# Changing a nanobody against an archaeal arsenate reductase

The target is arsenate reductase (ARSC1, arsC) from Archaea.

Target sequence: MKLYHNPRCSKSRQTLDLVNNESPEIVLYLKNPLSKQQIKDLITRLKDPISELIRWGDKEAPNKPEHIDSGVIIDILVENPKLMQRPILDNGKVAIICRPPEKSLDLF

Starting nanobody, numbered sequentially along its chain: QVQLQESGGGLVQAGGSLRLSCAASGNTSDIRAMGWYRQAPGKEREFVAAIATSGLTGYADSVKGRFTISRDNAKNTVYLQMNSLKPEDTAVYYCASNFLKYWGQGTQVTVSS

Predicted starting complex, target first:
């Protein structure tokens, strides 16, 4: 079980608080960015629409393209890991964006 | 298809207690976490409490220490024990499950001063 975590994000901290007794592996993806292959693999497990993996409202985000495939997502996140939506809980088979944080409980 | 049915709402004086129930029926083998949201008049629906199939629980800060969620997996039923009720707890309480996919019809809780 992996939690993709940003300590500066309130929803990421709230999710960690909910699931910490299950001892998830904390992935600080801003300090140790995901590789291209790791992002590709995460996309295959994501239950949410893949377009939601990008923080399109961030000042550094590109304009949201009309057509979004996994290649677009991968290119954005390799260039700027800060644009990845967080938190993400991933049990190795299914990954979910925990917004709202209590959505994390569905993986237990 | 899962159906959720709440019960146990009512009128209670401040400081009192109520116990809500939410029973799940239908294709229940797919049910995961179950929980409670509430909506007061003129306000947005807010999270109250949820419990995973494993028994892992989560609570909103406003209810911690006063509310307790529990689950009977054999009956596919969750319970919300609400103690030390305040007028601010007055709302329609909704049961939800499965990534917030399924919702009940709601049960009214009214706390008088």
């Amino acid at each position: 079980m992996k939690l993709y975590h940003n300590p500066r994000c309130s929803k990421s901290r709230q999710t960690l608080d909910l699931v910490n007794n299950e001892s998830p592996e904390i992935v600080l993806y801003l300090k140790n960015p995901l590789s291209k292959q790791q992002i590709k693999d995460l996309i295959t497990r994501l239950k949410d629409p893949i377009s939601e993996l990008i923080r399109w409202g961030d000042k550094e985000a590109p304009n949201k393209p009309e057509h979004i495939d996994s290649g677009v997502i991968i290119d954005i996140l390799v260039e700027n890991p800060k644009l990845m939506q967080r938190p993400i809980l991933d049990n190795g088979k299914v990954a979910i964006i925990c917004r709202p944080p209590e959505k994390s409980l569905d993986l237990f | 298809q899962v159906q959720l049915q709440e019960s146990g709402g009512g009128l209670v004086q401040a400081g009192g207690s109520l116990r809500l129930s939410c029973a799940a029926s239908g294709n229940t083998s797919d049910i995961r976490a179950m929980g409670w949201y509430r909506q007061a008049p003129g306000k947005e629906r807010e999270f109250v409490a949820a419990i995973a199939t494993s028994g892992l629980t989560g609570y909103a800060d406003s209810v911690k220490g006063r509310f307790t969620i529990s689950r009977d997996n054999a009956k596919n039923t969750v319970y919300l024990q609400m103690n030390s009720l305040k007028p601010e707890d007055t709302a329609v309480y909704y049961c939800a499950s499965n990534f917030l996919k399924y919702w009940g019809q709601g049960t009214q809780v009214t706390v008088s001063s």

Every structure and outcome here is computed, and none comes from a binding measurement.

Design 1. Does predicted binding rise after Ala33Arg in the binder's CDR1? Result: No, it falls sharply. Ala33 rests against the target's Leu105 and Asp106, and its backbone hydrogen-bonds to Asp106. With arginine, the model finds no reliable placement for the binder. A positive charge beside an aspartate sounds attractive, but this close-fitting spot probably lacks room for so long a side chain.

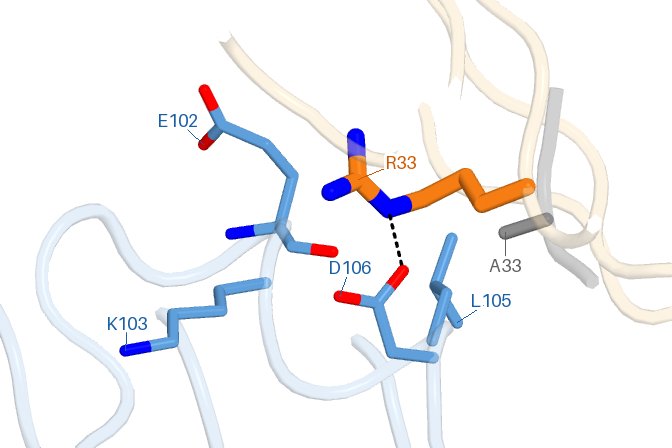
Ala33Arg near the target's Leu105 and Asp106, with the old side chain gray, the new one orange and target residues blue. These views use one predicted model apiece and draw its polar contacts as dashes; the text counts only contacts that most of the models share.

Design 2. Would Thr53Ser and Leu56Thr in CDR2, with Phe99Asn in CDR3, make a stronger or a weaker candidate? Result: Much weaker, the prediction suggests. In the baseline, still the starting nanobody, Thr53 hydrogen-bonds to the backbone of the target's Phe108. Leu56 lies against target residues Glu22, Leu105 and Phe108, and Phe99 against Lys47, Ile96, Lys103 and Asp106. The variant docks uncertainly. Trading two large hydrophobic side chains for small polar ones may cost too much packing, though no single change can be blamed.

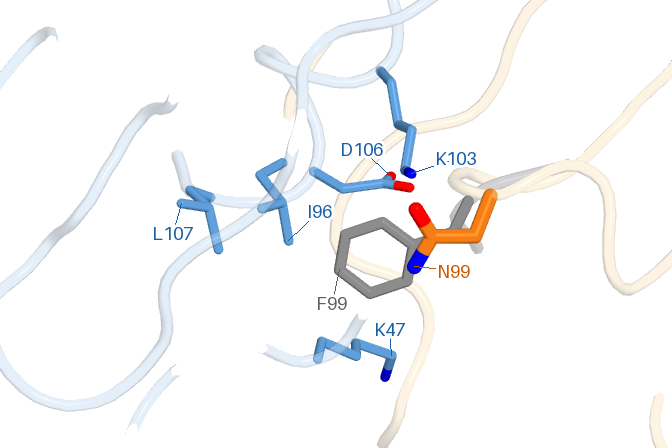
Phe99Asn laid onto the baseline pose, near the target's Lys47, Ile96, Lys103 and Asp106.

Design 3. Would Ala50Tyr in CDR2 compromise the binder's hold? Result: Yes, a severe loss is predicted. Ala50 only grazes the target's Leu105, which might suggest space to fill. Yet tyrosine leaves the complex without a dependable arrangement, so any gap is probably too small for a ring.

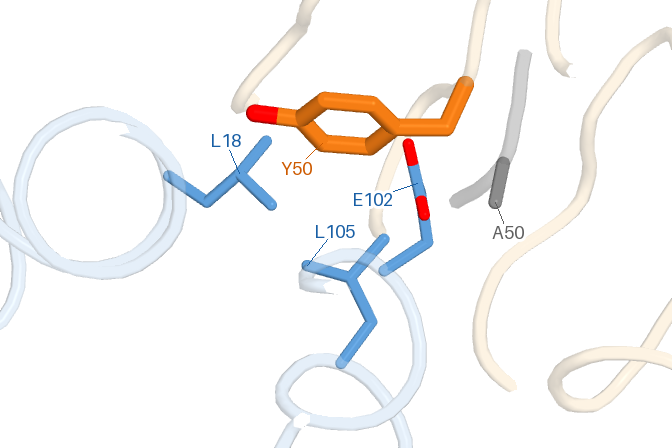
Ala50Tyr near the target's Leu18, Glu102 and Leu105.

Design 4. What is the call on Leu56Phe in CDR2: keep, cut or indifferent? Result: Cut; predicted binding worsens greatly. Leucine nestles against the target's Glu22, Leu105 and Phe108, while the phenylalanine variant has no trustworthy fit. Both side chains are hydrophobic, so shape seems to matter here as well as greasiness.

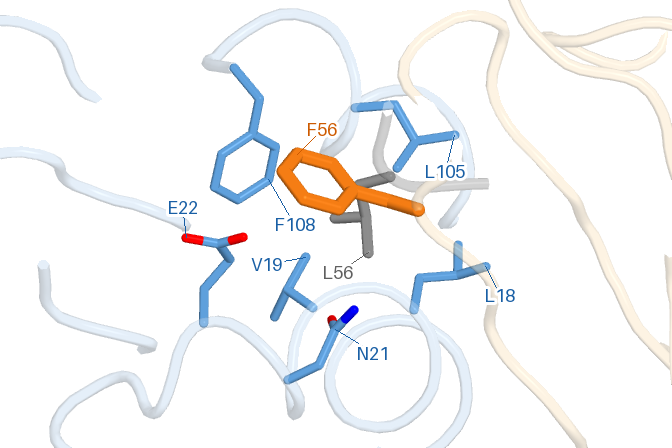
Leu56Phe near the target's Glu22, Leu105 and Phe108.

Design 5. Does predicted binding rise with Asp30Ile and Arg32Lys in CDR1, plus Thr53Arg in CDR2? Result: Yes, it rises. Binder position 30 makes no lasting target contact before or after. Lys32 leans on the target's Asp106, as arginine did. Arg53 gives up threonine's hydrogen bond to the target's Phe108 and merely brushes that residue. These contacts do not explain the gain, and the credit cannot be divided. All three changes enter the baseline.

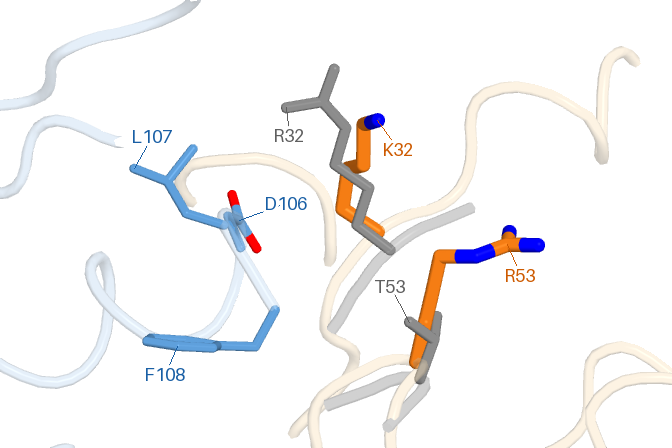
Arg32Lys and Thr53Arg near the target's Asp106, Leu107 and Phe108.

Design 6. Would Ala50Pro, Ala52Gly and Leu56Ile, all in CDR2, give a stronger or a weaker candidate? Result: Far weaker, by prediction. Ala50 skims the target's Leu105, while Ala52 and Leu56 both press against its Leu105 and Phe108. The variant has no settled binding position. Proline restricts the backbone, glycine removes a methyl group and isoleucine moves a branch point, so any of them could disturb the fit.

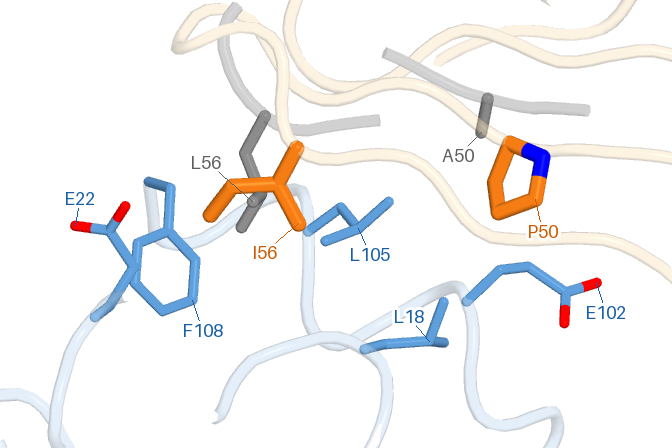
Leu56Ile and Ala50Pro near the target's Leu18, Glu22, Leu105 and Phe108.

Design 7. Would Gly58Ala in CDR2 compromise the binder's hold? Result: Unlikely; the hold is predicted to tighten. Glycine makes only glancing contact with the target's Leu18 and Leu105, whereas alanine sits firmly against both. Its methyl group probably fills a small hydrophobic hollow. Elsewhere, the binder's Leu56 gains contact with the target's Val19 and loses Leu105, and the binder's Phe99 reaches the target's Pro100. Framework residue Tyr37 loses its packing and hydrogen bond with the target's Glu102, so that bond appears dispensable. Ala58 joins the baseline.

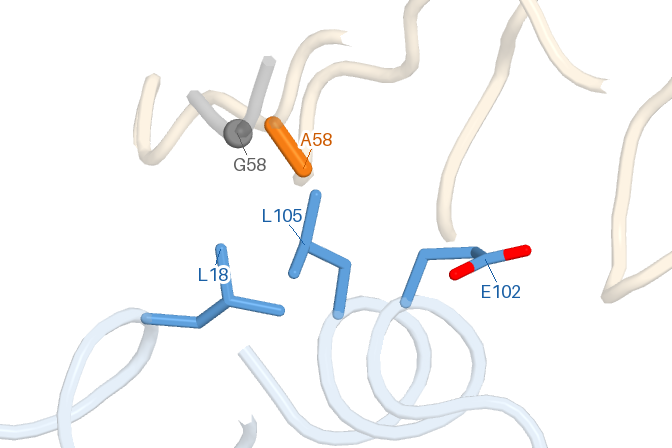
Gly58Ala beside the target's Leu18 and Leu105.

Design 8. Keep, cut or indifferent on Lys32Arg in CDR1 with Ala50His and Ser54Gly in CDR2? Result: Cut; modelled binding is much worse. In the baseline, Lys32 meets the target's Asp106 and Ala50 lightly touches its Leu105. Ser54 rests on the target's Phe108, with a hydrogen bond between their backbones. The variant cannot be placed reliably. Arg32 was compatible with the starting complex, so a ring at 50 or a looser backbone at 54 seems the likelier cause.

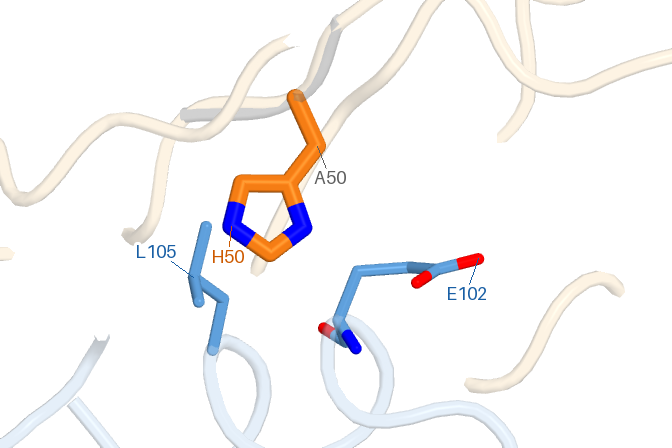
Ala50His laid onto the baseline pose, near the target's Glu102 and Leu105.

Design 9. Does predicted binding rise after Ala52Phe, Leu56Lys and Thr57Phe in CDR2? Result: No, it drops steeply. Ala52 fits against the target's Leu105 and Phe108, Leu56 now meets its Leu18, Val19 and Phe108, and Thr57 grazes its Leu18 and Leu105. No convincing complex emerges after the changes. Two rings may crowd this hydrophobic patch, and lysine brings a charge that is costly to bury, but the effects are not separated.

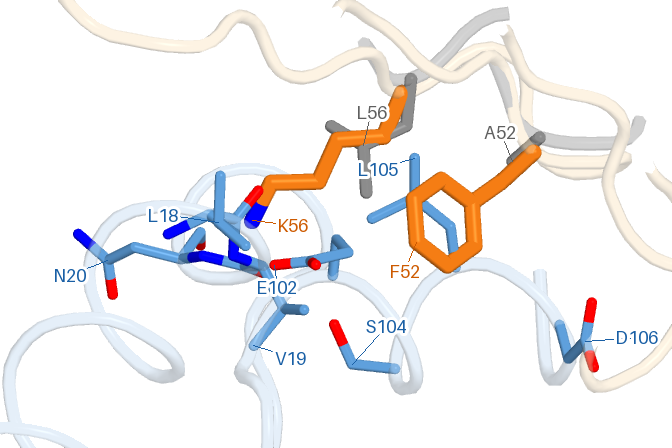
Leu56Lys and Ala52Phe laid onto the baseline pose, near the target's Leu18, Val19, Leu105 and Asp106.

Design 10. Would Leu100Arg in CDR3 make a stronger or a weaker candidate? Result: Stronger, the prediction suggests. The binder's Leu100 has no steady target contact in this baseline, and arginine only brushes the target's Pro100. So faint a contact does not account for the gain. Arginine may suit an exposed position better, or complement the target's acidic Glu102 and Asp106 from a distance, though no salt bridge appears. Arg100 is carried forward.

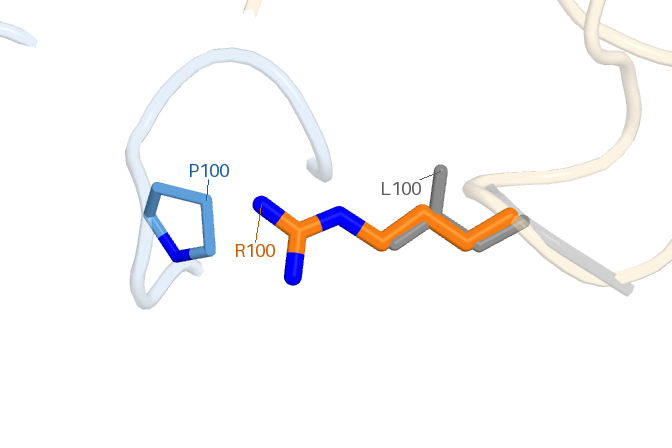
The binder's Leu100Arg near the target's Pro100.

Design 11. Would Ala50Asp, Ala52Leu and Leu56Trp in CDR2 compromise the binder's hold? Result: Yes, the expected loss is large. The two alanines face the target's Leu105, Ala52 also meets its Phe108, and Leu56 lies against its Glu22 and Phe108. The model cannot dock the variant with any certainty. Added bulk and a charge beside a hydrophobic residue are both plausible causes.

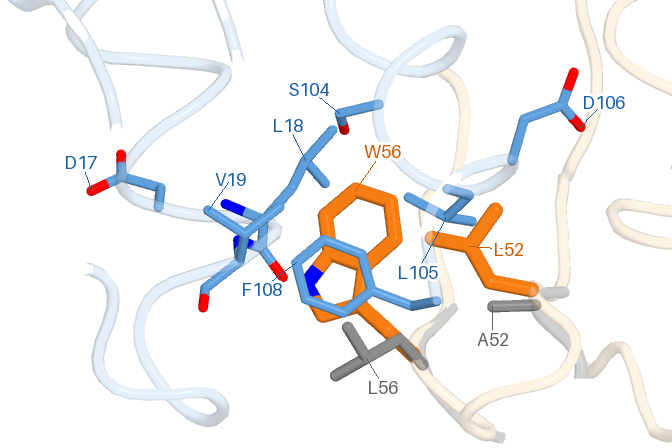
Leu56Trp and Ala52Leu laid onto the baseline pose, near the target's Leu18, Val19, Leu105 and Phe108.

Design 12. What is the call on Asn98Tyr in CDR3: keep, cut or indifferent? Result: Cut; predicted binding worsens markedly. Asparagine and tyrosine both make only slight contact with the target's Asp106, and the binder's Tyr37 even regains its hydrogen bond to the target's Glu102. The contacts leave the loss unexplained, and show that an extra hydrogen bond need not mean a better design.

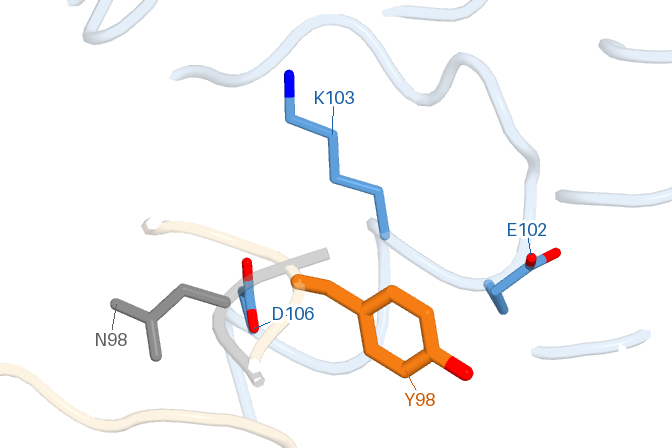
Asn98Tyr, with the baseline binder laid onto the new pose, near the target's Glu102, Lys103 and Asp106.

Design 13. Does predicted binding rise after Arg100Glu in CDR3? Result: No, it falls a long way. Arginine just reaches the target's Pro100, yet with glutamate the whole placement becomes uncertain. At this binder position, positive beats neutral and negative fares badly. That order would fit a longer-range interaction with the target's acidic residues, though this is an inference.

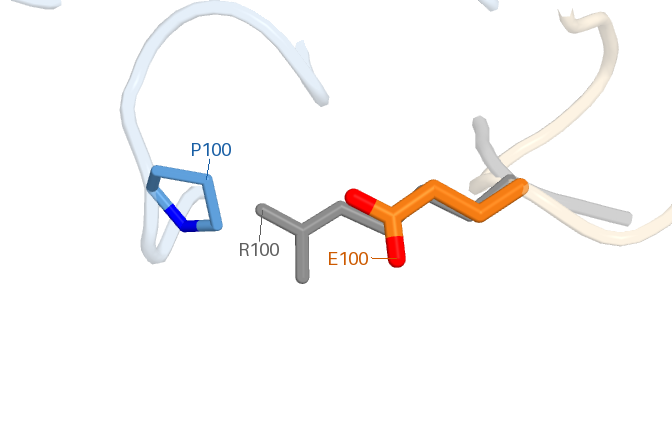
The binder's Arg100Glu laid onto the baseline pose, near the target's Pro100.

Design 14. Would Lys32Pro and Ala33Gly in CDR1, with Leu56Gln in CDR2, be a stronger or a weaker candidate? Result: Much weaker, as modelled. Proline removes a positive charge close to the target's Lys47, but keeps only a faint touch on its Asp106. Gly33 loses alanine's packing against the target's Leu105 and Asp106, along with the backbone hydrogen bond. Gln56 meets the target's Leu105 and Phe108, where leucine met Glu22 and Phe108. The binder's Phe99 also trades the target's Pro100 and Lys103 for Lys47, Ile96 and Asp106. The loosened CDR1 contact is a plausible cause, but it is not tested alone.

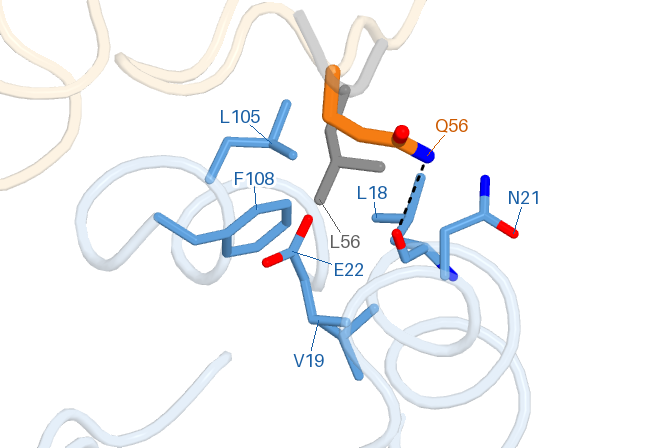
Leu56Gln near the target's Glu22, Leu105 and Phe108.

Design 15. Would Ala52Phe alone, in CDR2, compromise the binder's hold? Result: Yes, the predicted damage is large. Alanine tucks against the target's Leu105 and Phe108, and phenylalanine leaves no credible docking arrangement. The ring probably does not fit. This change could by itself account for the outcome of design 9.

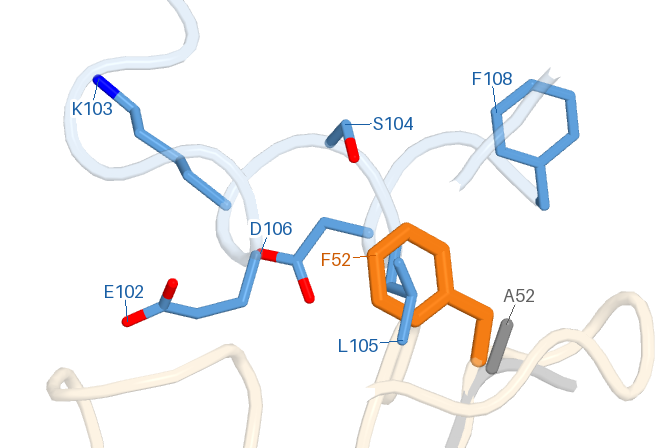
Ala52Phe laid onto the baseline pose, near the target's Leu105, Asp106 and Phe108.

Design 16. Keep, cut or indifferent on Ile51Asn, Ser54Asp and Ala58Ser in CDR2? Result: Cut; computed binding is far worse. Ile51 skims the target's Leu105, Ser54 packs and hydrogen-bonds with its Phe108, and Ala58 sits against its Leu18 and Leu105. The variant finds no dependable position. All three changes add polarity near hydrophobic target residues. Phe108 also ends the target sequence shown, so its terminal carboxylate might repel the binder's Asp54. The individual contributions remain unknown.

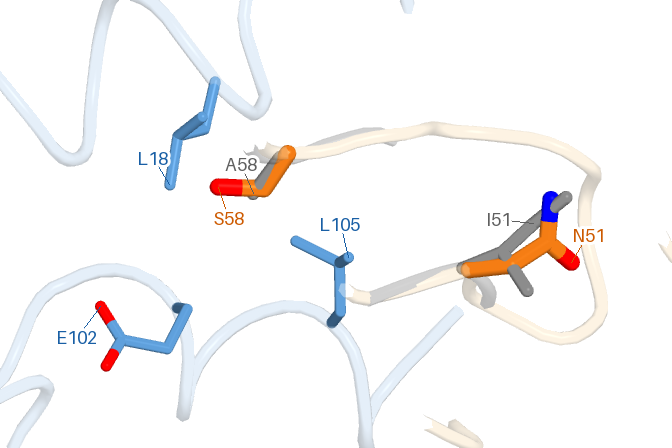
Ala58Ser and Ile51Asn laid onto the baseline pose, near the target's Leu18, Glu102 and Leu105.

The best overall is design 10, which carries Asp30Ile, Arg32Lys, Thr53Arg, Gly58Ala and Leu100Arg. It is predicted to bind far better than the starting nanobody, and its interface is modelled with confidence.

Final sequence: QVQLQESGGGLVQAGGSLRLSCAASGNTSIIKAMGWYRQAPGKEREFVAAIARSGLTAYADSVKGRFTISRDNAKNTVYLQMNSLKPEDTAVYYCASNFRKYWGQGTQVTVSS

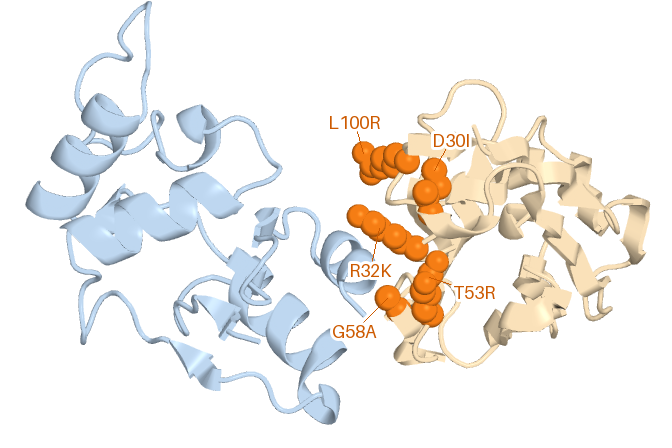
The whole final complex, with the target pale blue, the binder pale orange and the side chains that differ from the start as orange spheres.

So what does this target want? The predictions favor a close, mostly hydrophobic fit around its Leu18, Leu105 and Phe108. On the binder, that means alanines at 33, 52 and 58, another at 50 with only light contact, and leucine at 56 against the target's Glu22 and Phe108. Backbone hydrogen bonds secure the fit, from the binder's Ala33 and Phe99 to the target's Asp106, and from Ser54 to the target's Phe108.

Around that core, the favored binder has Lys32 against the target's Asp106, framework Phe47 against its Glu102, and Phe99 against its Pro100 and Lys103. Binder position 100 does best with arginine, despite making little direct contact.

The predictions argue against bulky side chains at binder positions 33, 50 and 52, phenylalanine at 56, tyrosine at 98 and glutamate at 100. Polar replacements along the hydrophobic face also look risky, though they are tested only in combination. The one isolated enlargement that helps within the packed core is a single methyl group, at position 58.